Engineer: The target is a J domain-containing protein from an unclassified Chitinophaga.

Target sequence: MNFTNYYRTLGLPDFSPMEMAIQSFEYNYKALLEMDDTVALEALKLANNILGDPEIKPGYDLALQDHLNLIRSSLNYYAILNIPDFTEVQDEIYDGRFYEVMRFQPPEDHVEALAYVAVAYEVLSDLEKKEKYDAELRIRVGYH

Starting minibinder: SAEDFYEALMAAAASDDEEDEDETPSERRRRRRRRGAGRFIEEYLGNDPEAIRLFISIVSSLLA

Computed backbone of the complex, before any changes:
Amino acid sequence: MNFTNYYRTLGLPDFSPMEMAIQSFEYNYKALLEMDDTVALEALKLANNILGDPEIKPGYDLALQDHLNLIRSSLNYYAILNIPDFTEVQDEIYDGRFYEVMRFQPPEDHVEALAYVAVAYEVLSDLEKKEKYDAELRIRVGYH
Amino acid sequence: SAEDFYEALMAAAASDDEEDEDETPSERRRRRRRRGAGRFIEEYLGNDPEAIRLFISIVSSLLA
């Protein structure tokens, strides 16, 4: 993905209020100054330049929403778990998928990959959530 | 919320895998799946606040 999510840089939920973004920036910046990590400090400054600016943040949030809509329209929770669409999730499939993530993904991607697998599992293992997701997926793929 | 999702996983990870004779097979599978997910996530995130914050942030973007 080429889009930078500055809320992830600050460890915040997407679309957090500007006040939270400024507070998170100040907290993290102070902590990282003690470590003299120039790359991490520059990343925080970039995030604050966008999320802490009332003239820029609204436009950025619109762009982020468009990016998330694109990701969600292409995201398939069954594919994340490596099982056929519209099937019941079994425990051994889920465990196997976590193992594959740890074995075949570089460590810097592990937290993101674990989050994707965890959300896919939560949605597909809950009857109500799965029914809603499957209805949406059928529309997306033109299946009845 | 993403924070509620994370805390529910950690609570499930901490639970005992006790059989409840009142559970249906479907309910038992669901409980075990959730507990297993929670234990795996707990093992890899540990108590690292940066990893936990990143996990919660990503979950928030997926669920938003």

Analyst: Every structure and binding effect here is computed rather than measured.

Engineer: The first round is S60G, in binder helix 3. The serine rests against target P13 and hydrogen-bonds to the backbone of D14. What happens?

Analyst: The edit is predicted to destabilize the complex severely, so the starting sequence remains the working design. No reliable binding pose emerges. Glycine removes the hydroxyl and probably loosens the helix too.

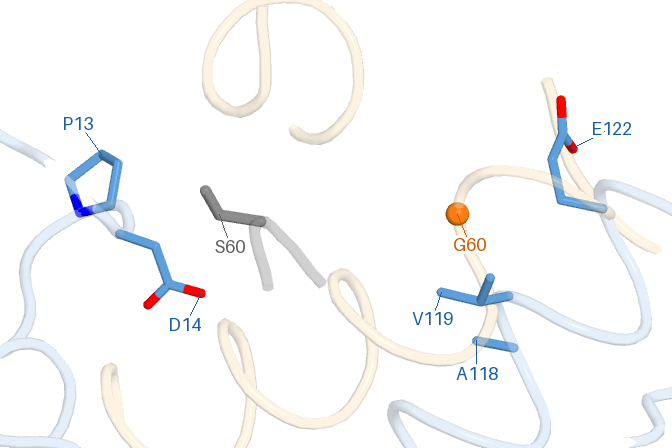
S60G overlaid on the earlier pose near target P13 and D14, with the old side chain gray, the new one orange and target residues blue. In every panel, a dashed line is a polar contact in that particular model; only those that persist from model to model count as bonds in the text.

Engineer: Next is G36R, in helix 2, where the glycine has no consistent contact with the target.

Analyst: This is predicted to stabilize the complex, and R36 enters the working design. It forms salt bridges with target D91 and D95. A long, positive side chain likely suits that acidic patch, and replacing glycine may also firm up the helix.

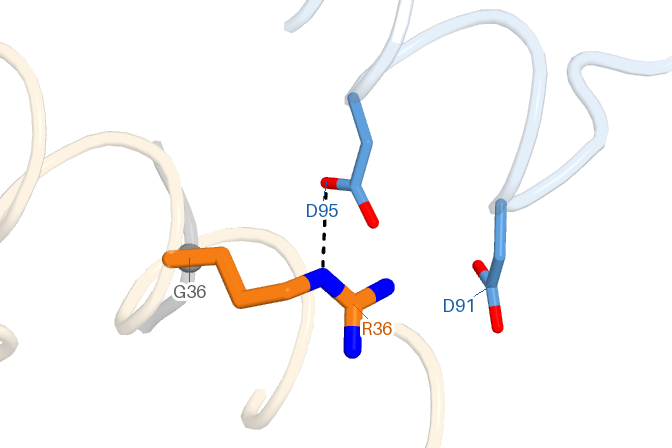
G36R with target D91 and D95.

Engineer: What about A37I? The alanine lies against target Y94 and F98.

Analyst: Predicted stability is essentially unchanged, so A37 stays. Isoleucine keeps those neighbors and reaches target Y121, while binder R33 loses a hydrogen bond to the target's V89 backbone. The aromatic surface seems to accept extra bulk without rewarding it.

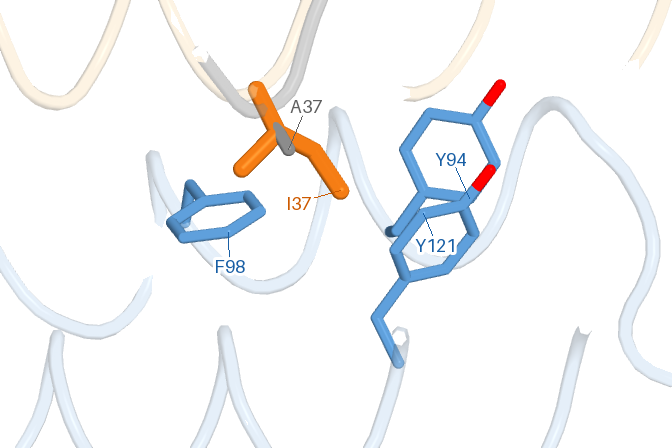
A37I with target Y94, F98 and Y121.

Engineer: Now I58W with S61E, both in helix 3. I58 touches target R8, E112, A115 and Y116. S61 hydrogen-bonds to target R8 and D14, and through its backbone to R72.

Analyst: The pair is predicted to destabilize the complex strongly and is dropped. The binder has no dependable placement. Tryptophan may crowd the site, or glutamate may be repelled by target D14, but this round cannot separate the two.

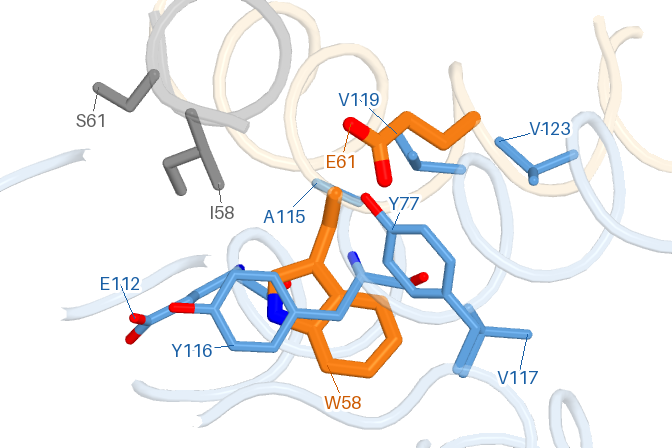
I58W and S61E overlaid on the earlier pose, near target E112, A115, Y116 and V119.

Engineer: R30S takes away a helix 2 arginine that forms a salt bridge with target D126. How does that fare?

Analyst: It is predicted to leave the complex about as stable as before, and R30 is retained. Serine makes no lasting contact, so the bridge appears dispensable, perhaps because water competes for those charges.

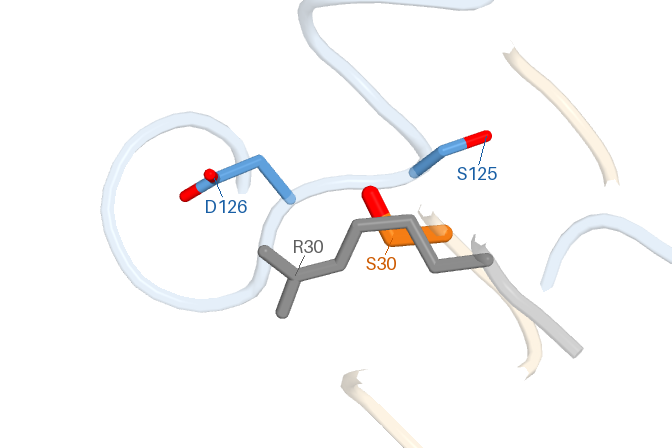
R30S with target S125 and D126.

Engineer: Then R36Y, replacing the arginine paired with target D91 and D95.

Analyst: The prediction is a sharp destabilization, so R36 stays. Tyrosine lies against target Y94 and D95 but cannot form salt bridges. The pose also shifts, and F5 in binder helix 1 loses target A118, V119 and E122. Positive charge here may help position the whole binder.

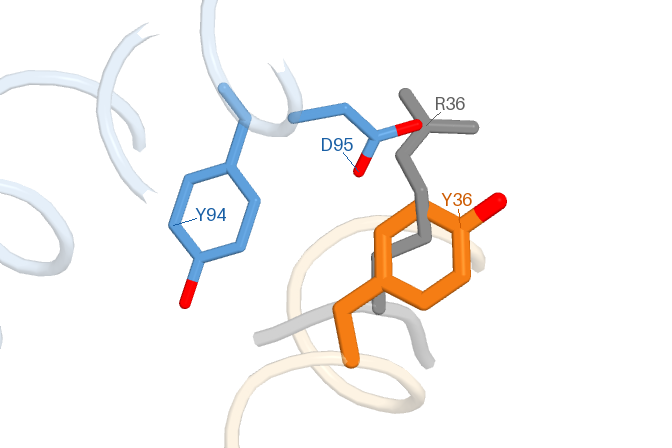
R36Y near target Y94 and D95, with the old binder overlaid on the new pose.

Engineer: What does I58T do? That isoleucine sits among target R8, E112, A115 and Y116.

Analyst: It has little effect on predicted stability, and the working design keeps I58. Threonine loses R8 but holds the others, while binder L54 gains target E112. Its branched shape probably stands in adequately for isoleucine.

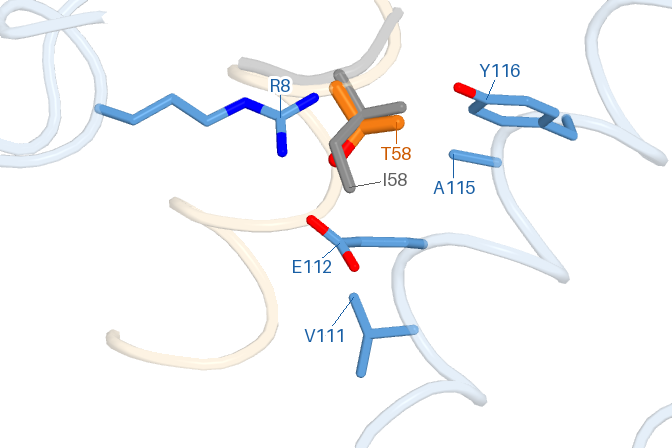
I58T with target R8, V111, E112, A115 and Y116.

Engineer: The next round combines F40S and I58W. F40, in helix 2, contacts target F98, Y99 and M102, and I58 still meets target R8, E112, A115 and Y116.

Analyst: Together they are predicted to stabilize the complex, and both are carried forward. S40 hydrogen-bonds to target Y94 and touches F98. W58 lies against target R8, V111, E112 and Y116, where its broad ring suits a mix of nonpolar groups and long charged side chains. Shrinking one residue may let the binder settle around the enlarged one, though neither edit can take the credit alone.

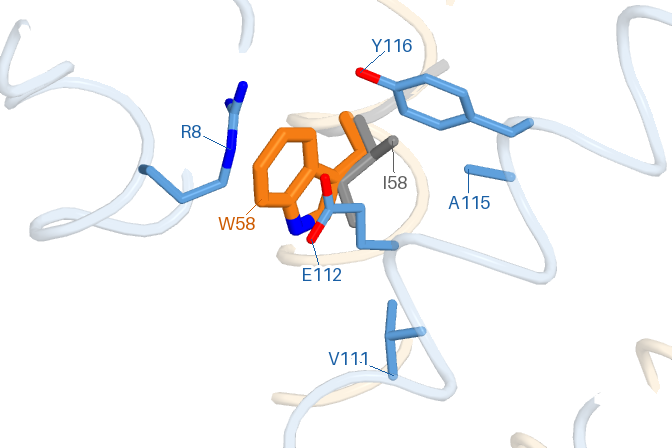
I58W with target R8, V111, E112, A115 and Y116.

Engineer: How about E3N with R53I? E3, in helix 1, only grazes target P13. R53, in helix 3, currently leans on target G11.

Analyst: A large destabilization is predicted, and neither is kept. Neither new residue holds a contact, and binder S57 loses a hydrogen bond to target R8, while binder R33 loses its bond to V89. The effect may be indirect, since the edited positions touched so little, and I cannot assign it to either one.

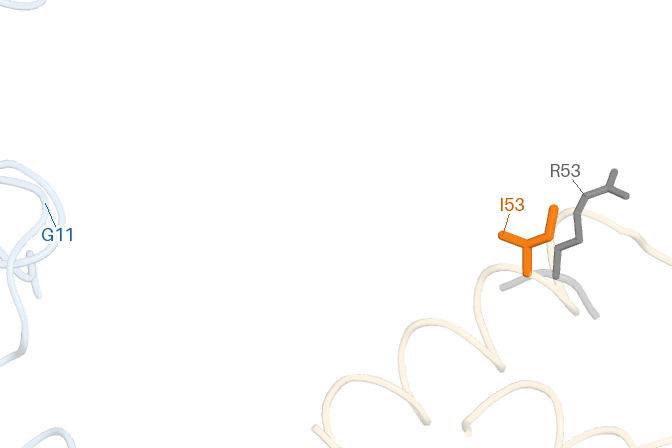
R53I with target G11.

Engineer: Next, S57V in helix 3. The serine hydrogen-bonds to target R8 and to the backbone of L12.

Analyst: Valine is predicted to destabilize the complex greatly, so S57 remains. It touches R8 and L12 without those hydrogen bonds, and binder S61 loses its bonds to target D14 and R72. A small hydroxyl probably lets this helix sit close to the target's loop.

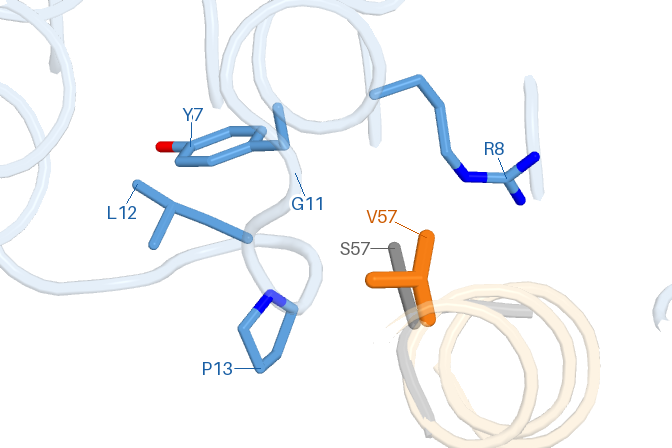
S57V with target Y7, R8, G11, L12 and P13.

Engineer: And A37P? The alanine now nestles against target Y94 and Y121.

Analyst: The complex is predicted to lose much of its stability, and A37 stays. No convincing pose is found. Isoleucine was tolerated here, so size is an unlikely cause. Proline lacks the backbone NH that a helix needs and probably distorts helix 2.

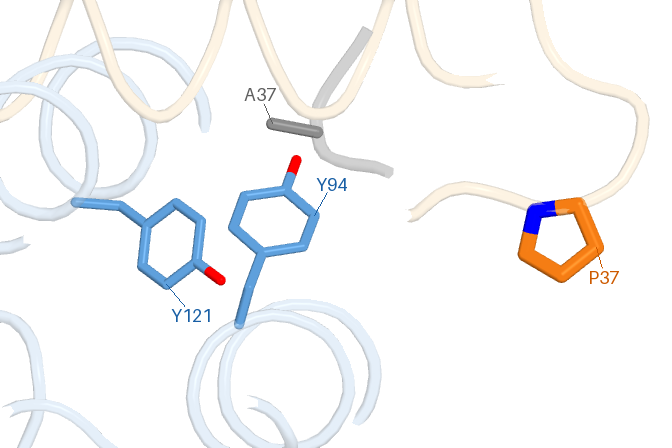
A37P overlaid on the earlier pose, with target Y94 and Y121.

Engineer: Now W58N with S61H. W58 covers target R8, V111, E112 and Y116, while S61 hydrogen-bonds to target R8, D14 and R72.

Analyst: These are predicted to destabilize the complex and are set aside. N58 retains only E112. H61 touches target L68 and keeps its backbone bond to R72, but loses the bonds to R8 and D14. Reduced packing and lost hydrogen bonds could each contribute.

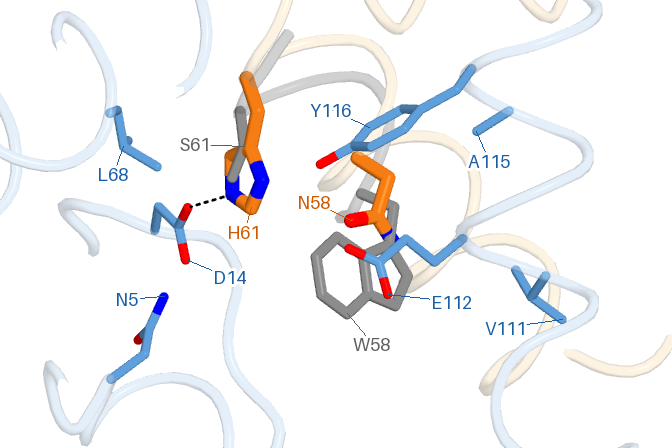
S61H and W58N with target residues including D14, L68, E112 and Y116.

Engineer: What about Y44H with A64R? Y44, in helix 2, touches target F98, M102 and L114 and hydrogen-bonds to H110. A64, at the binder's tail, touches target F15 and bonds to R72 through its backbone.

Analyst: Predicted stability falls, so the working design is unchanged. H44 keeps M102 and L114 but loses F98 and H110, whereas R64 preserves the alanine's contacts. That points toward histidine's shorter reach, although placing arginine near target R72 could also cost something.

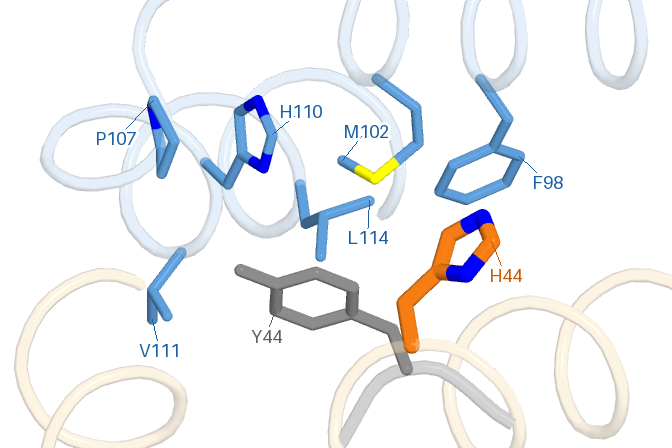
Y44H with target residues including F98, M102, H110 and L114.

Engineer: Then R33T with S57D. R33, in helix 2, forms a salt bridge with target D91, bonds to the V89 backbone and touches Y121. S57 hydrogen-bonds to target R8 and L12.

Analyst: This combination is predicted to destabilize the complex and is not adopted. T33 keeps only Y121. D57 just brushes R8, forming no salt bridge despite the opposite charge. Losing serine's bonds is a plausible cause, as with valine, but both positions give up contacts.

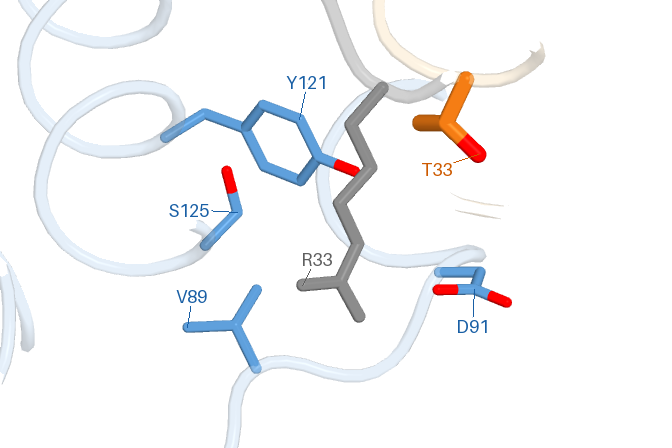
R33T with target V89, D91, Y121 and S125.

Engineer: A51E changes a helix 3 alanine that has only slight contact with target V111. What follows?

Analyst: It is predicted to be heavily destabilizing, so A51 is kept. The binder's placement becomes uncertain, and so faint a contact does not explain why. Glutamate might disturb the binder's own packing or be repelled by the acidic target.

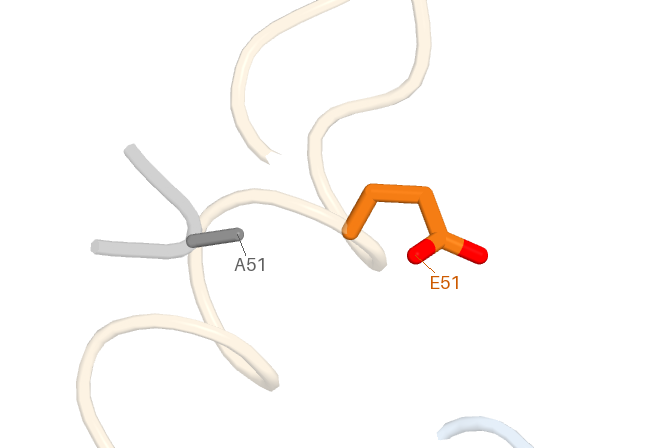
A51E overlaid on the earlier pose, with no target residue close enough to be drawn.

Engineer: Next are R36H and R53L. R36 now forms its salt bridge with target D95, and R53 rests by target G11.

Analyst: The predictions show a major destabilization, and both arginines stay. There is no trustworthy pose to inspect. Histidine is shorter and mostly neutral, so it probably cannot replace the bridge, echoing the tyrosine result. R53L may contribute too, since the other pair that removed R53 also fared badly.

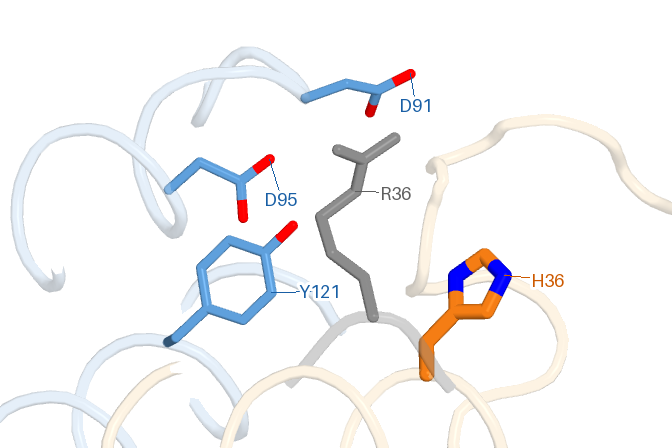
R36H overlaid on the earlier pose, with target D91, D95 and Y121.

Engineer: How does Y44D fare? The tyrosine contacts target F98, M102 and L114 and hydrogen-bonds to H110.

Analyst: Aspartate is predicted to destabilize the complex drastically, leaving Y44 in place. No well-defined pose remains. A short, charged side chain likely suits this largely nonpolar patch poorly. Histidine also covered less of it, consistent with a preference for a long aromatic residue.

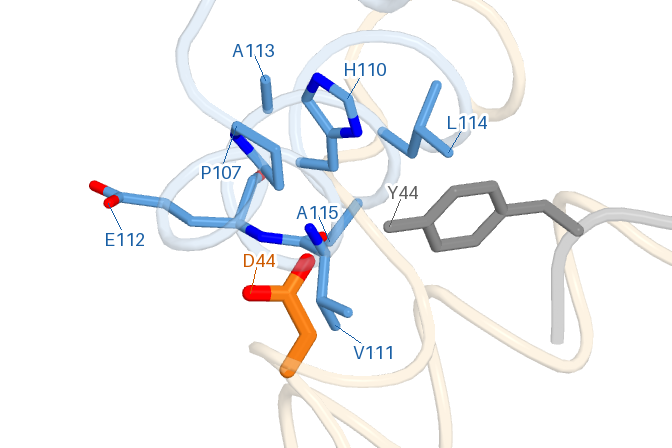
Y44D overlaid on the earlier pose, near target P107, H110, V111 and L114.

Engineer: S40F restores the original phenylalanine. The serine hydrogen-bonds to target Y94 and touches F98.

Analyst: The reversal is predicted to destabilize the complex profoundly, so S40 stays. No credible pose appears. This isolates position 40: phenylalanine was accommodated alongside I58 or T58, but is not alongside W58. The two large rings may demand incompatible poses. That could also explain the I58W and S61E result without blaming the glutamate.

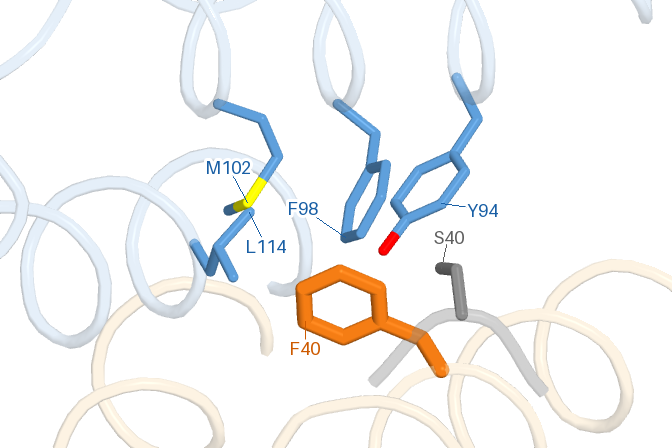
S40F overlaid on the earlier pose, with target Y94, F98, M102 and L114.

Engineer: And R33V? That arginine pairs with target D91, bonds to the V89 backbone and lies against Y121.

Analyst: Valine is predicted to stabilize the complex and joins the working design. It touches target Y121 and S125, while binder R36 gains contact with target D91, Y94 and Y121. A compact residue may give R36 room to settle, and binder R32 forms a salt bridge with D91 in this model. Threonine is similar in size, which suggests that S57D drove the loss when those two came together.

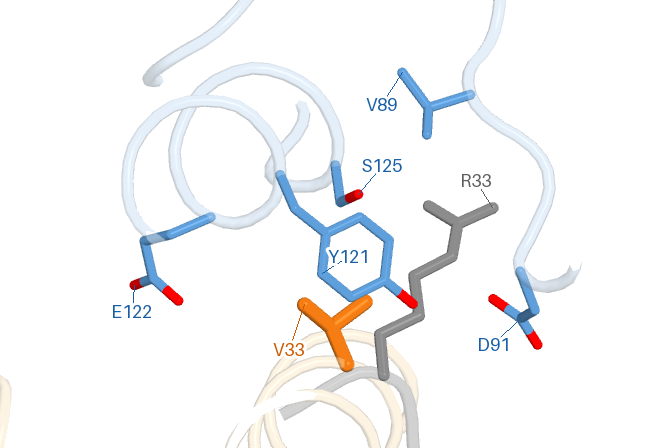
R33V with target V89, D91, Y121, E122 and S125.

Engineer: Which design comes out best overall?

Analyst: The one carrying R33V, G36R, F40S and I58W. It is predicted to form a far more stable complex than the start, with a confidently modelled interface.

Final sequence: SAEDFYEALMAAAASDDEEDEDETPSERRRRRVRRRAGRSIEEYLGNDPEAIRLFISWVSSLLA

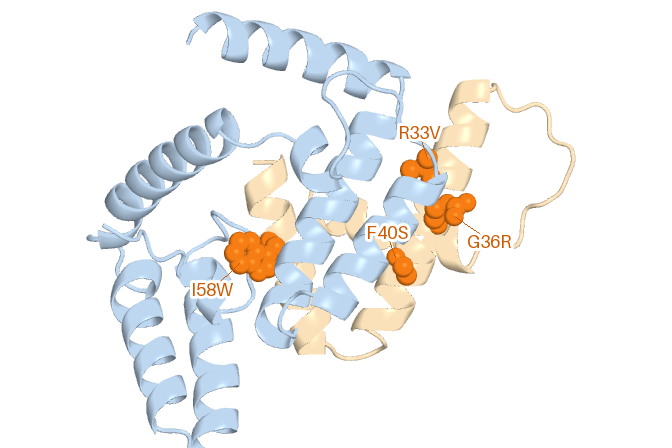
The whole final complex, with the target pale blue, the binder pale orange and side chains that differ from the start shown as orange spheres.

Engineer: So what does this target want from a binder?

Analyst: On helix 2, the predictions favor arginine at 36 for the target's acidic D91 and D95 patch, compact valine at 33 against target Y121, and tyrosine at 44 reaching target M102, H110 and L114. Position 37 accepts alanine or isoleucine, and the salt bridge from 30 appears optional.

On helix 3, they favor small hydroxyl side chains at 57 and 60, and probably 61, to hydrogen-bond with target R8 and the loop from L12 to D14. Tryptophan at 58 is favored against target R8, V111, E112 and Y116 when paired with serine at 40. Binder F5, V59 and L62 add nonpolar contacts around target V119 in the model, though no edit probes them.

The predictions argue against combining F40 with W58, placing proline at 37 or glycine at 60, putting acidic residues at 44 or 51, and giving up the charge at 36 or the hydroxyl at 57. Replacing R53 also looks risky, though it is only ever changed alongside another edit.